Student: A methionine sits in a glycine-rich loop of our target, a bacterial DUF3349 domain-containing protein. How does our 69-residue minibinder meet it?

The target sequence: MDNQLSPLDKELYRRIDEVLHYLWDPIGVAGMPGARDEYDAYLPQVFSLLKAGAGADEIADCLTEISTQAIGLGNNQERDRQIAELLLEWKAQISEP

The starting binder: SARSMRRRIKAILEEIERLLEENEVDDMFYRMYRMVRERFAKVGDDEEELRKALHLVRMALRKLKKALQ

The predicted pose of the binder on its target:
């Protein structure tokens, strides 16, 4: 976690981390001891999209590119769209007073 | 191929087993090894599932080797 992030940004970053690990999880590492950091490399990319106001399509495309290109797995656009929508819901909730 | 991936996965598991037998490491590594081995034991010839299993054994070996440095 970058100590230069605002409190709201830190909360959003943490939530992205949790969603990627427990819910998106294309490799299936959830619940595996020692694997909590497997998606860390992708957190800044997803965070930047959310901060820039990206919509569900852009976020889903990012997740699909990570899983197919960086990780080398098959396409699962339905999962990636559902995860993108969830991330947007959390962003909206975190931003509410 | 499925056969090629299975040979690679098995070889990596054997290396993890050797390292765990030869070293004293945190209990986490023994639990990780057991879970990855169990996942591989359930995989048939589905290439996508074999790719996931290959990733998992590579991850387990990488983390174990780092801990032994």
């Amino acid at each position: 976690m970058d100590n230069q992030l605002s409190p709201l940004d830190k909360e959003l970053y943490r939530r992205i981390d949790e969603v990627l690990h427990y819910l998106w999880d294309p490799i299936g590492v959830a619940g595996m001891p020692g694997a909590r950091d497997e998606y860390d490399a992708y957190l800044p990319q997803v965070f930047s999209l959310l901060k820039a106001g990206a919509g569900a399509d852009e976020i889903a495309d990012c997740l699909t590119e990570i899983s197919t290109q960086a990780i080398g797995l098959g396409n699962n656009q339905e999962r990636d769209r559902q995860i993108a929508e969830l991330l947007l819901e959390w962003k909206a909730q975190i931003s509410e007073p | 191929s499925a056969r090629s991936m299975r040979r690679r996965i098995k070889a990596i598991l054997e290396e993890i087993e050797r390292l765990l037998e030869e070293n004293e490491v945190d209990d986490m590594f023994y639990r990780m090894y057991r879970m990855v081995r169990e996942r591989f034991a359930k995989v048939g010839d589905d290439e996508e599932e074999l790719r996931k299993a290959l990733h998992l054994v590579r991850m387990a070996l990488r983390k174990l080797k780092k801990a032994l440095q």

Tutor: That is target Met32, not to be confused with the binder's own Met32. Binder helices 2 and 3 lie against its loop, and helix 3 also reaches target Glu38 and a second loop around Leu73. All the structures and binding outcomes we discuss come from computation rather than measurement. Each mutant is compared with the parent sequence, meaning the best design so far.

Student: K52R: good idea or bad idea for binding?

Tutor: Bad idea; predicted binding drops. On helix 3, arginine keeps lysine's contact with target Leu73 and adds a hydrogen bond to the backbone of target Pro26, so the contacts don't explain the decline.

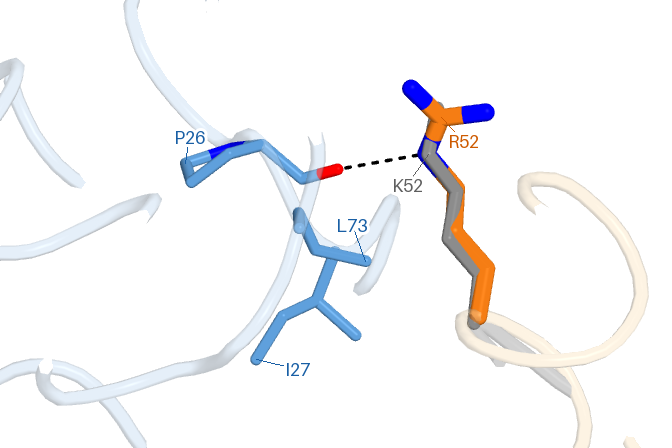
K52R, with the old side chain gray, the new one orange, and target Pro26, Ile27 and Leu73 blue. Throughout, dashed lines are the polar contacts of just the one model drawn; the text follows the consensus of the predictions, so the two can differ.

Student: Which way does R39S/K52I/H55F shift affinity?

Tutor: Sharply downward, by prediction, with no reliable placement of the binder. In the parent sequence, Arg39 hydrogen-bonds to the target's Gly28 backbone, Lys52 rests on target Leu73, and His55 hydrogen-bonds to target Glu38. Losing polar bonds may matter, but the three effects can't be separated.

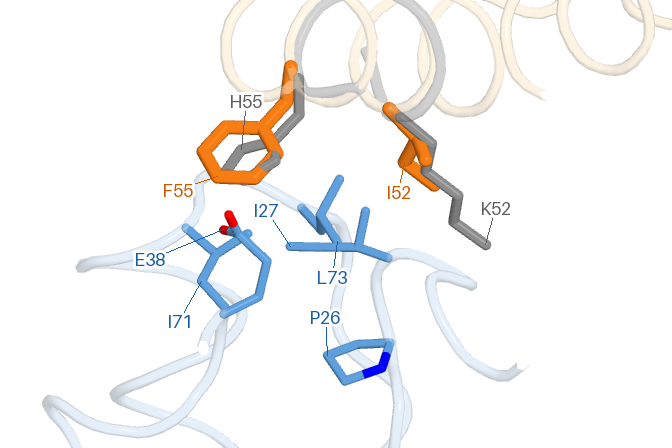
H55F and K52I, laid onto the parent's pose, near target Ile27, Glu38 and Leu73.

Student: Your verdict on M59Y: a help, a hindrance, or neither?

Tutor: A major hindrance to modelled binding. Met59 on helix 3 nestles among target Met32, Ala35 and Glu38. With tyrosine, no convincing complex emerges, perhaps because the rigid ring is too large for that space.

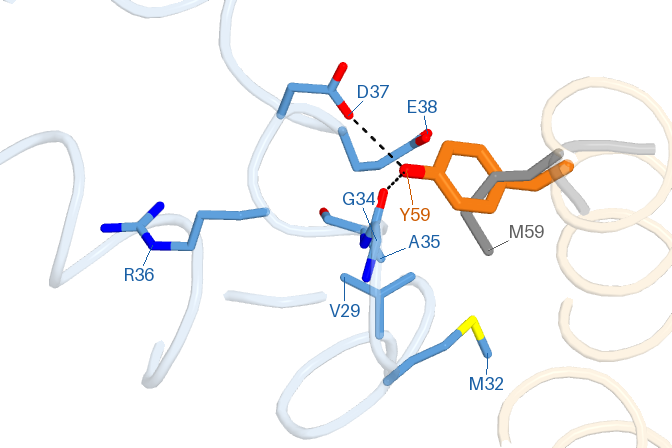
M59Y beside target Met32, Ala35 and Glu38.

Student: Estimate whether M59I improves, impairs, or maintains binding.

Tutor: It likely improves it, and this mutant becomes the parent sequence. Isoleucine keeps target Met32 and Glu38 while giving up Ala35. Nearby, binder Met35 gains target Gly31, binder Leu56 trades target Met32 for Val29, and binder Met32 leaves target Gly34. A compact, branched hydrophobe may seat the loop better.

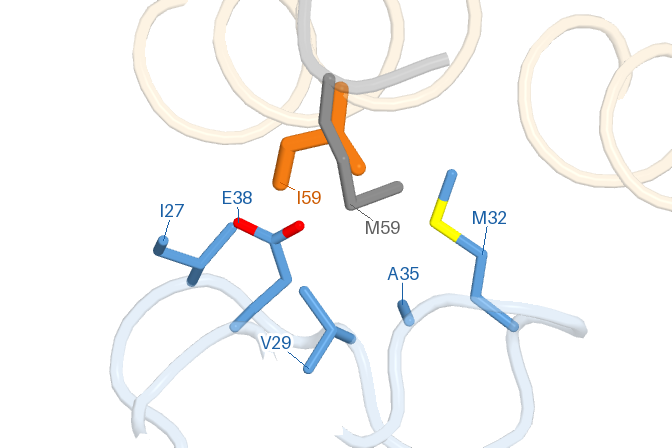
M59I among target Ile27, Met32, Ala35 and Glu38.

Student: Is L56D a good idea or a bad one?

Tutor: Bad; computed binding plunges. Leu56 on helix 3 covers target Ile27 and Val29, and the mutant finds no dependable binding position. Burying a charge against those nonpolar side chains is probably costly.

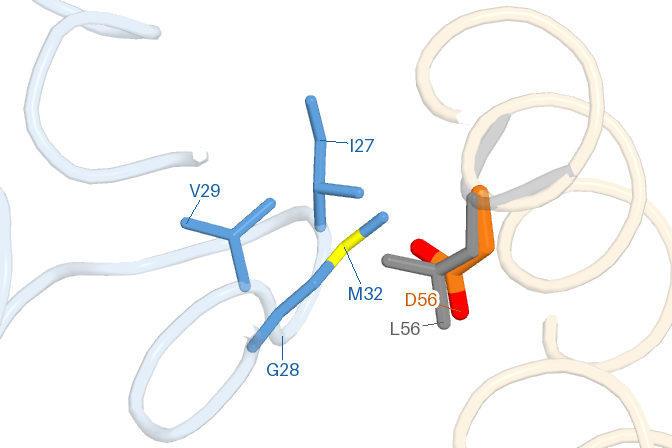
L56D, laid onto the parent's pose, with target Ile27, Val29 and Met32.

Student: Predict the direction for R31Y/R39T/R51I.

Tutor: Downward; affinity likely drops. Binder Tyr31 and Ile51 lean on target Pro33 and Leu73 respectively, which the arginines only graze, and binder His55 gains target Ile27. However, Thr39 loses the hydrogen bond to target Gly28. Which mutation hurts is unclear, but added contact doesn't guarantee a gain.

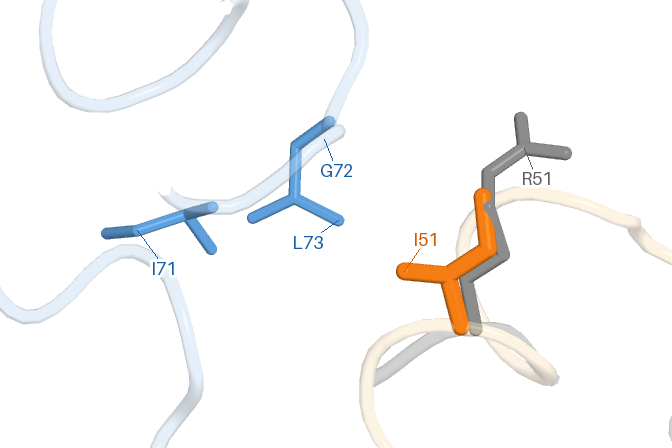
R51I beside target Ile71, Gly72 and Leu73.

Student: Is R8E/R39H/R51K a help, a hindrance, or neither?

Tutor: A predicted help, and all three mutations enter the parent sequence. Position 8 on helix 1 has no lasting target contact either way, His39 gives up the bond to target Gly28, and Lys51 skims target Gly72 and Leu73 as arginine does. Binder His55 gains target Ile27, but that also happens in the previous mutant, so the contacts leave this improvement unexplained.

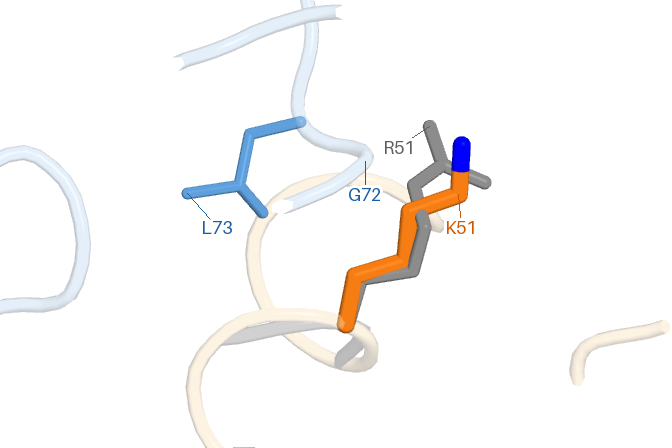
R51K next to target Gly72 and Leu73.

Student: Does M28A/V36M/A60L improve, impair, or maintain binding?

Tutor: It likely impairs it severely, leaving the binder's placement uncertain. Alanine removes most of the side chain lying on target Pro33 and Gly34, while binder positions 36 and 60 both grow beside target Met32. A gap, crowding, or both could be responsible.

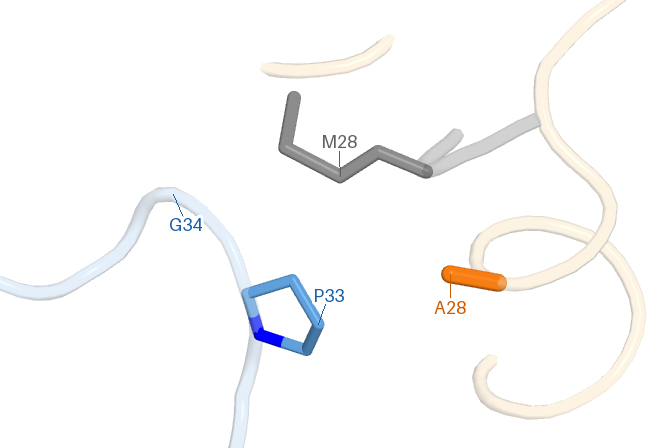
M28A by target Pro33 and Gly34.

Student: And M28F, good idea or bad?

Tutor: Bad; predicted affinity falls a long way. On helix 2, phenylalanine touches target Pro33 and Gly34 just as methionine does, so the contacts offer no reason. Possibly a flexible chain follows this turn better than a flat ring.

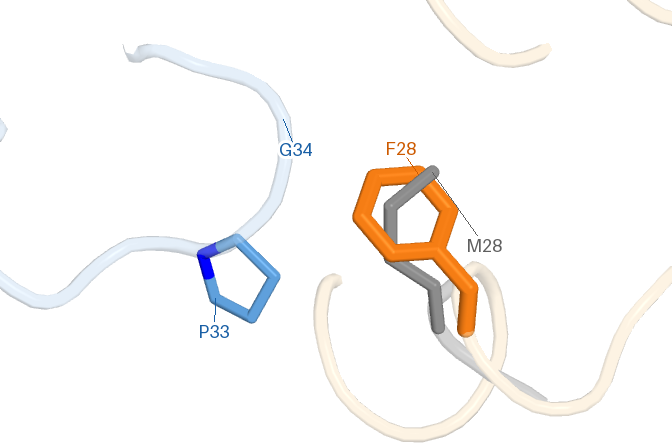
M28F with target Pro33 and Gly34.

Student: In which direction does K10R move affinity?

Tutor: Neither; affinity is likely about unchanged, and the parent sequence keeps Lys10. The swap preserves charge on helix 1, where neither side chain steadily touches the target.

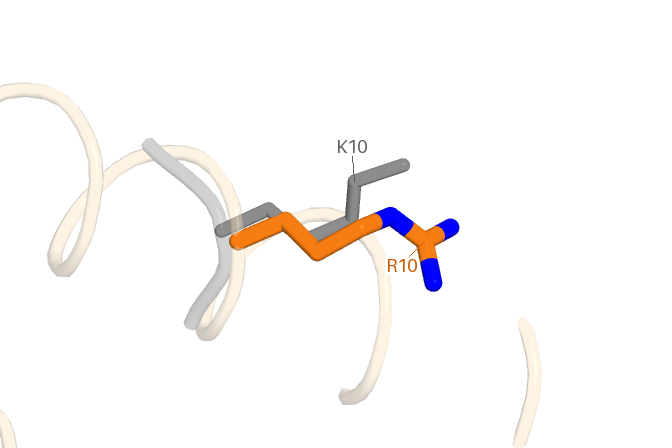
K10R, with no target residue near enough to draw.

Student: What's your verdict on I59N?

Tutor: A large hindrance, as modelled, with no trustworthy bound arrangement. Ile59 presses against target Met32 and Glu38. Asparagine is similar in size but polar, which suggests that this spot needs nonpolar surface as well as fit.

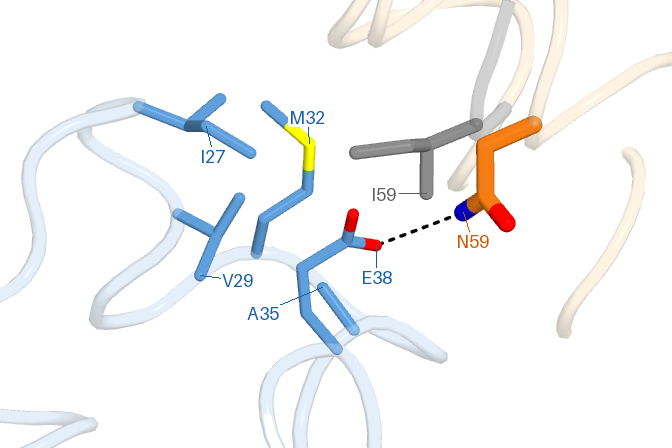
I59N amid target Ile27, Met32 and Glu38.

Student: Estimate the effect of L56F on binding.

Tutor: It likely impairs it greatly. The ring keeps target Ile27 and Val29 and adds Gly28, but binder Lys52 loses target Leu73. The extra bulk may nudge helix 3 away from the second loop. Taken with L56D, this suggests that both size and hydrophobicity matter here.

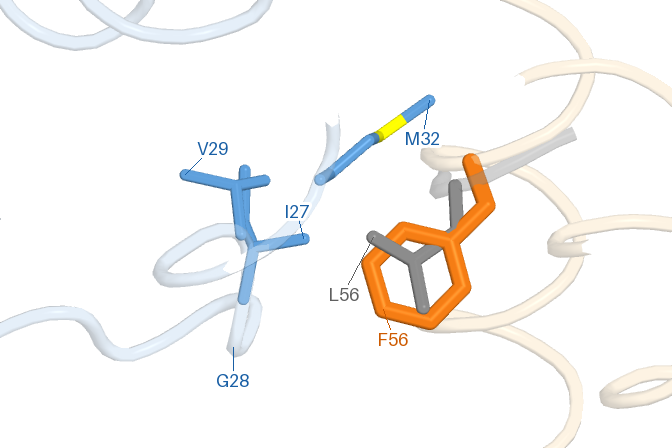
L56F against target Ile27, Gly28 and Val29.

Student: K63H: good idea or bad idea?

Tutor: Bad idea; expected binding drops steeply, and no clear docking remains. Lys63 on helix 3 hydrogen-bonds to the target's Gly34 backbone and forms salt bridges with its Asp37 and Glu38. Histidine, shorter and mostly neutral, probably can't maintain that network.

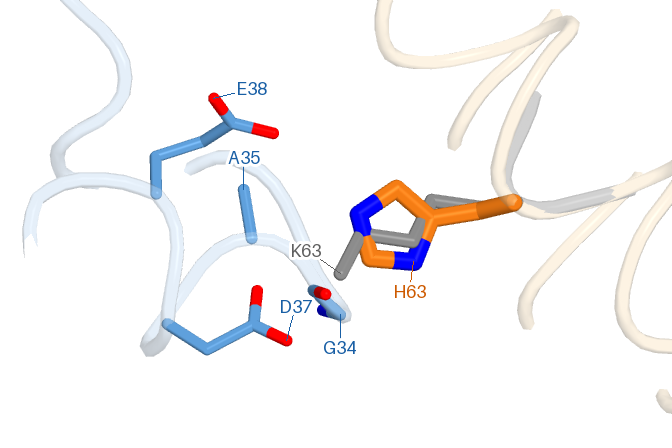
K63H near target Gly34, Asp37 and Glu38.

Student: Which way does affinity go with the binder mutation M32Y?

Tutor: Far downward, in the prediction. This helix 2 methionine touches target Pro33. Tyrosine also reaches target Met32, and binder Lys63 gains packing against target Gly34. Yet binder Ile59 loses target Met32 and binder Met35 loses target Gly31, so the ring may make its contact at its neighbours' expense.

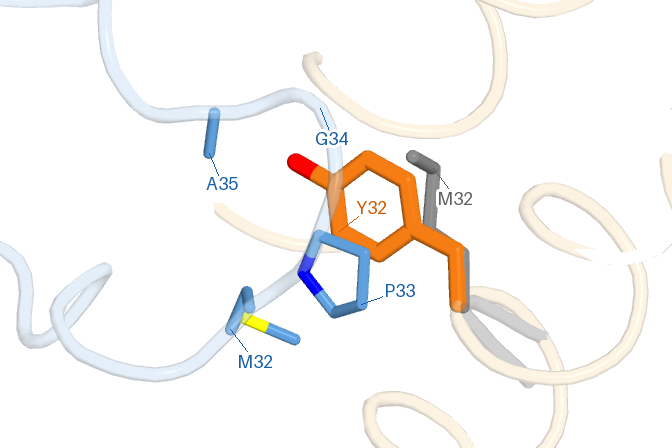
Binder M32Y beside target Met32, Pro33 and Gly34.

Student: Would you call M35F a help, a hindrance, or neither?

Tutor: A help to predicted binding, and it joins the parent sequence. Met35 on helix 2 touches target Gly31 and Met32, and phenylalanine extends that to Pro33. Binder Lys63 also settles against target Gly34 and Glu38, though binder His55 leaves target Ile27. Aromatic rings often lie well on proline and on the backbone that glycine exposes, which may explain the gain.

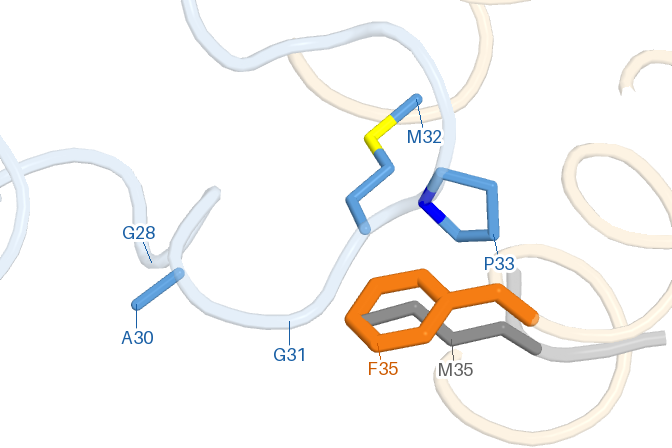
M35F alongside target Gly31, Met32 and Pro33.

Student: Estimate whether M32E/F35K/I59Y improves, impairs, or maintains binding.

Tutor: It likely impairs it heavily, and no credible complex appears. Binder Met32 and Phe35, both covering target Met32 and Pro33, become charged, which probably suits that nonpolar surface poorly. Tyrosine at 59 is also very unfavourable alone in the starting design, so there are several possible causes.

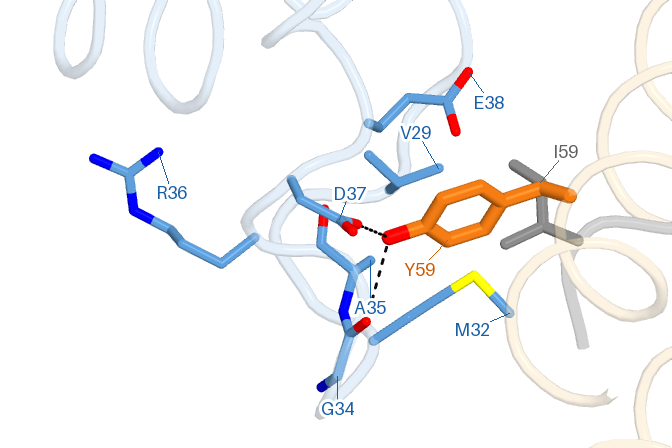
I59Y near target Met32, Ala35 and Glu38.

Student: Is M28V/F35A/E48Q a good idea or a bad one?

Tutor: Bad; modelled binding is much weaker. Val28 keeps target Pro33 but loses Gly34, and Ala35 merely brushes target Pro33. On helix 3, Gln48 retains the hydrogen bond to the target's Gly74 backbone but leaves Leu73. Target Met32 gains binder Leu56 and loses binder Met32. Thinner coverage of the loops plausibly hurts, though no mutation is isolated.

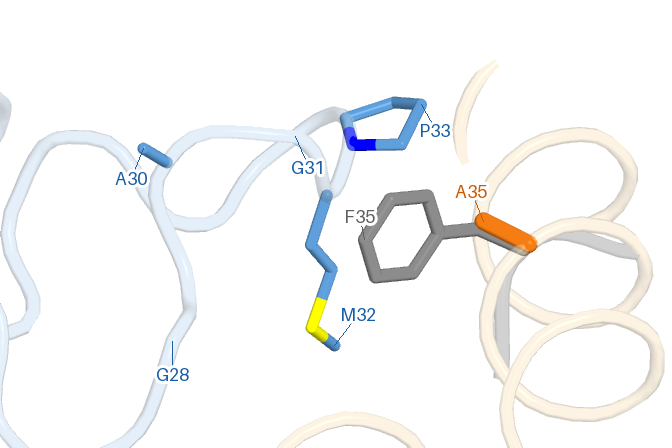
F35A with target Gly31, Met32 and Pro33.

Student: Predict how M32Q/F35Y/I59S shifts affinity.

Tutor: Downward; affinity likely drops a great deal. Each new side chain makes a hydrogen bond: Gln32 to the target's Pro33 backbone, Tyr35 to its Gly28 backbone, and Ser59 to its Glu38. But Ile59's packing against target Ile27, Met32 and Glu38 disappears, as does binder Lys63's bond to target Gly34. Polar groups must shed water to pair up, so the new bonds, even with some extra packing along helix 3, may not repay those losses.

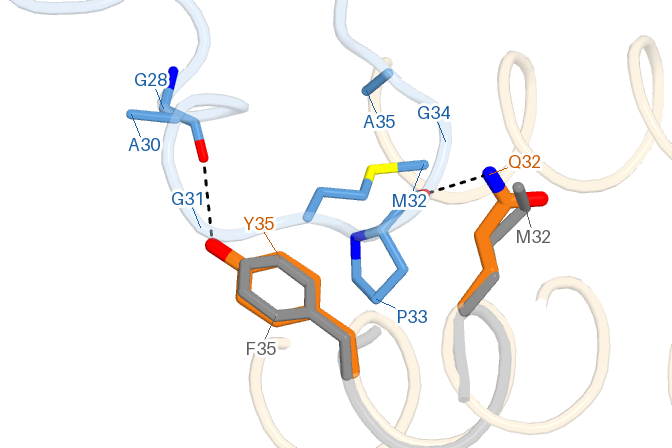
Binder F35Y and M32Q by target Gly28, Gly31, Met32 and Pro33.

Student: Your verdict on F35M/K51R/A60M?

Tutor: A strong hindrance, by prediction. Going back to Met35 gives up target Pro33, while binder positions 51 and 60 still only graze the target. Binder Arg31 also loses target Pro33, and binder Val36 loses target Met32. Removing the ring probably contributes, given M35F alone, but the other mutations may too.

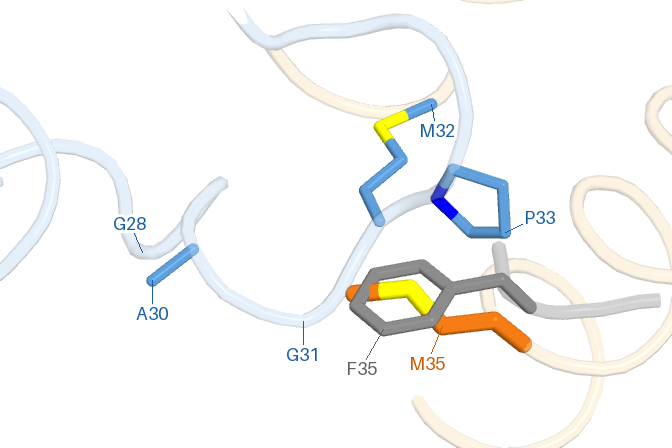
F35M near target Gly31, Met32 and Pro33.

Student: Which design comes out best overall?

Tutor: The one carrying R8E/M35F/R39H/R51K/M59I. It is predicted to bind far better than the start, with a confidently modelled interface.

Its sequence: SARSMRREIKAILEEIERLLEENEVDDMFYRMYRFVREHFAKVGDDEEELKKALHLVRIALRKLKKALQ

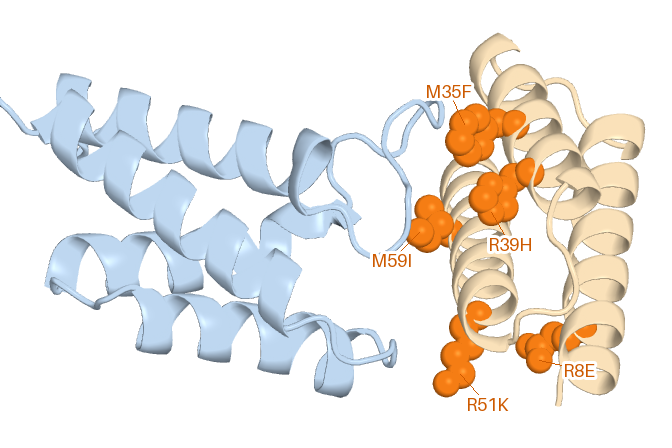
The whole final complex, with the target pale blue, the binder pale orange, and side chains that differ from the start as orange spheres.

Student: So what does this target want from a binder?

Tutor: The predictions favor closely fitted nonpolar side chains over the target loop from Ile27 to Gly34. On binder helix 2, that means flexible methionines at 28 and 32 and a phenylalanine ring at 35, with Val36 beside target Met32. On helix 3, it means medium-sized aliphatic residues, Leu56 and Ile59.

Around that patch, the favored design meets target Glu38 with positively charged Arg62 and Lys63, the latter also reaching target Asp37. Binder Glu48, Lys52 and His55 hold the target's stretch from Ile71 to Gly74, though their individual worth is less certain.

The predictions argue against aromatic rings at binder positions 28, 32, 56 and 59, polar replacements at 56 and 59, and histidine in place of Lys63. They also discourage adding hydrogen bonds or bulk at the cost of the existing fit around target Met32.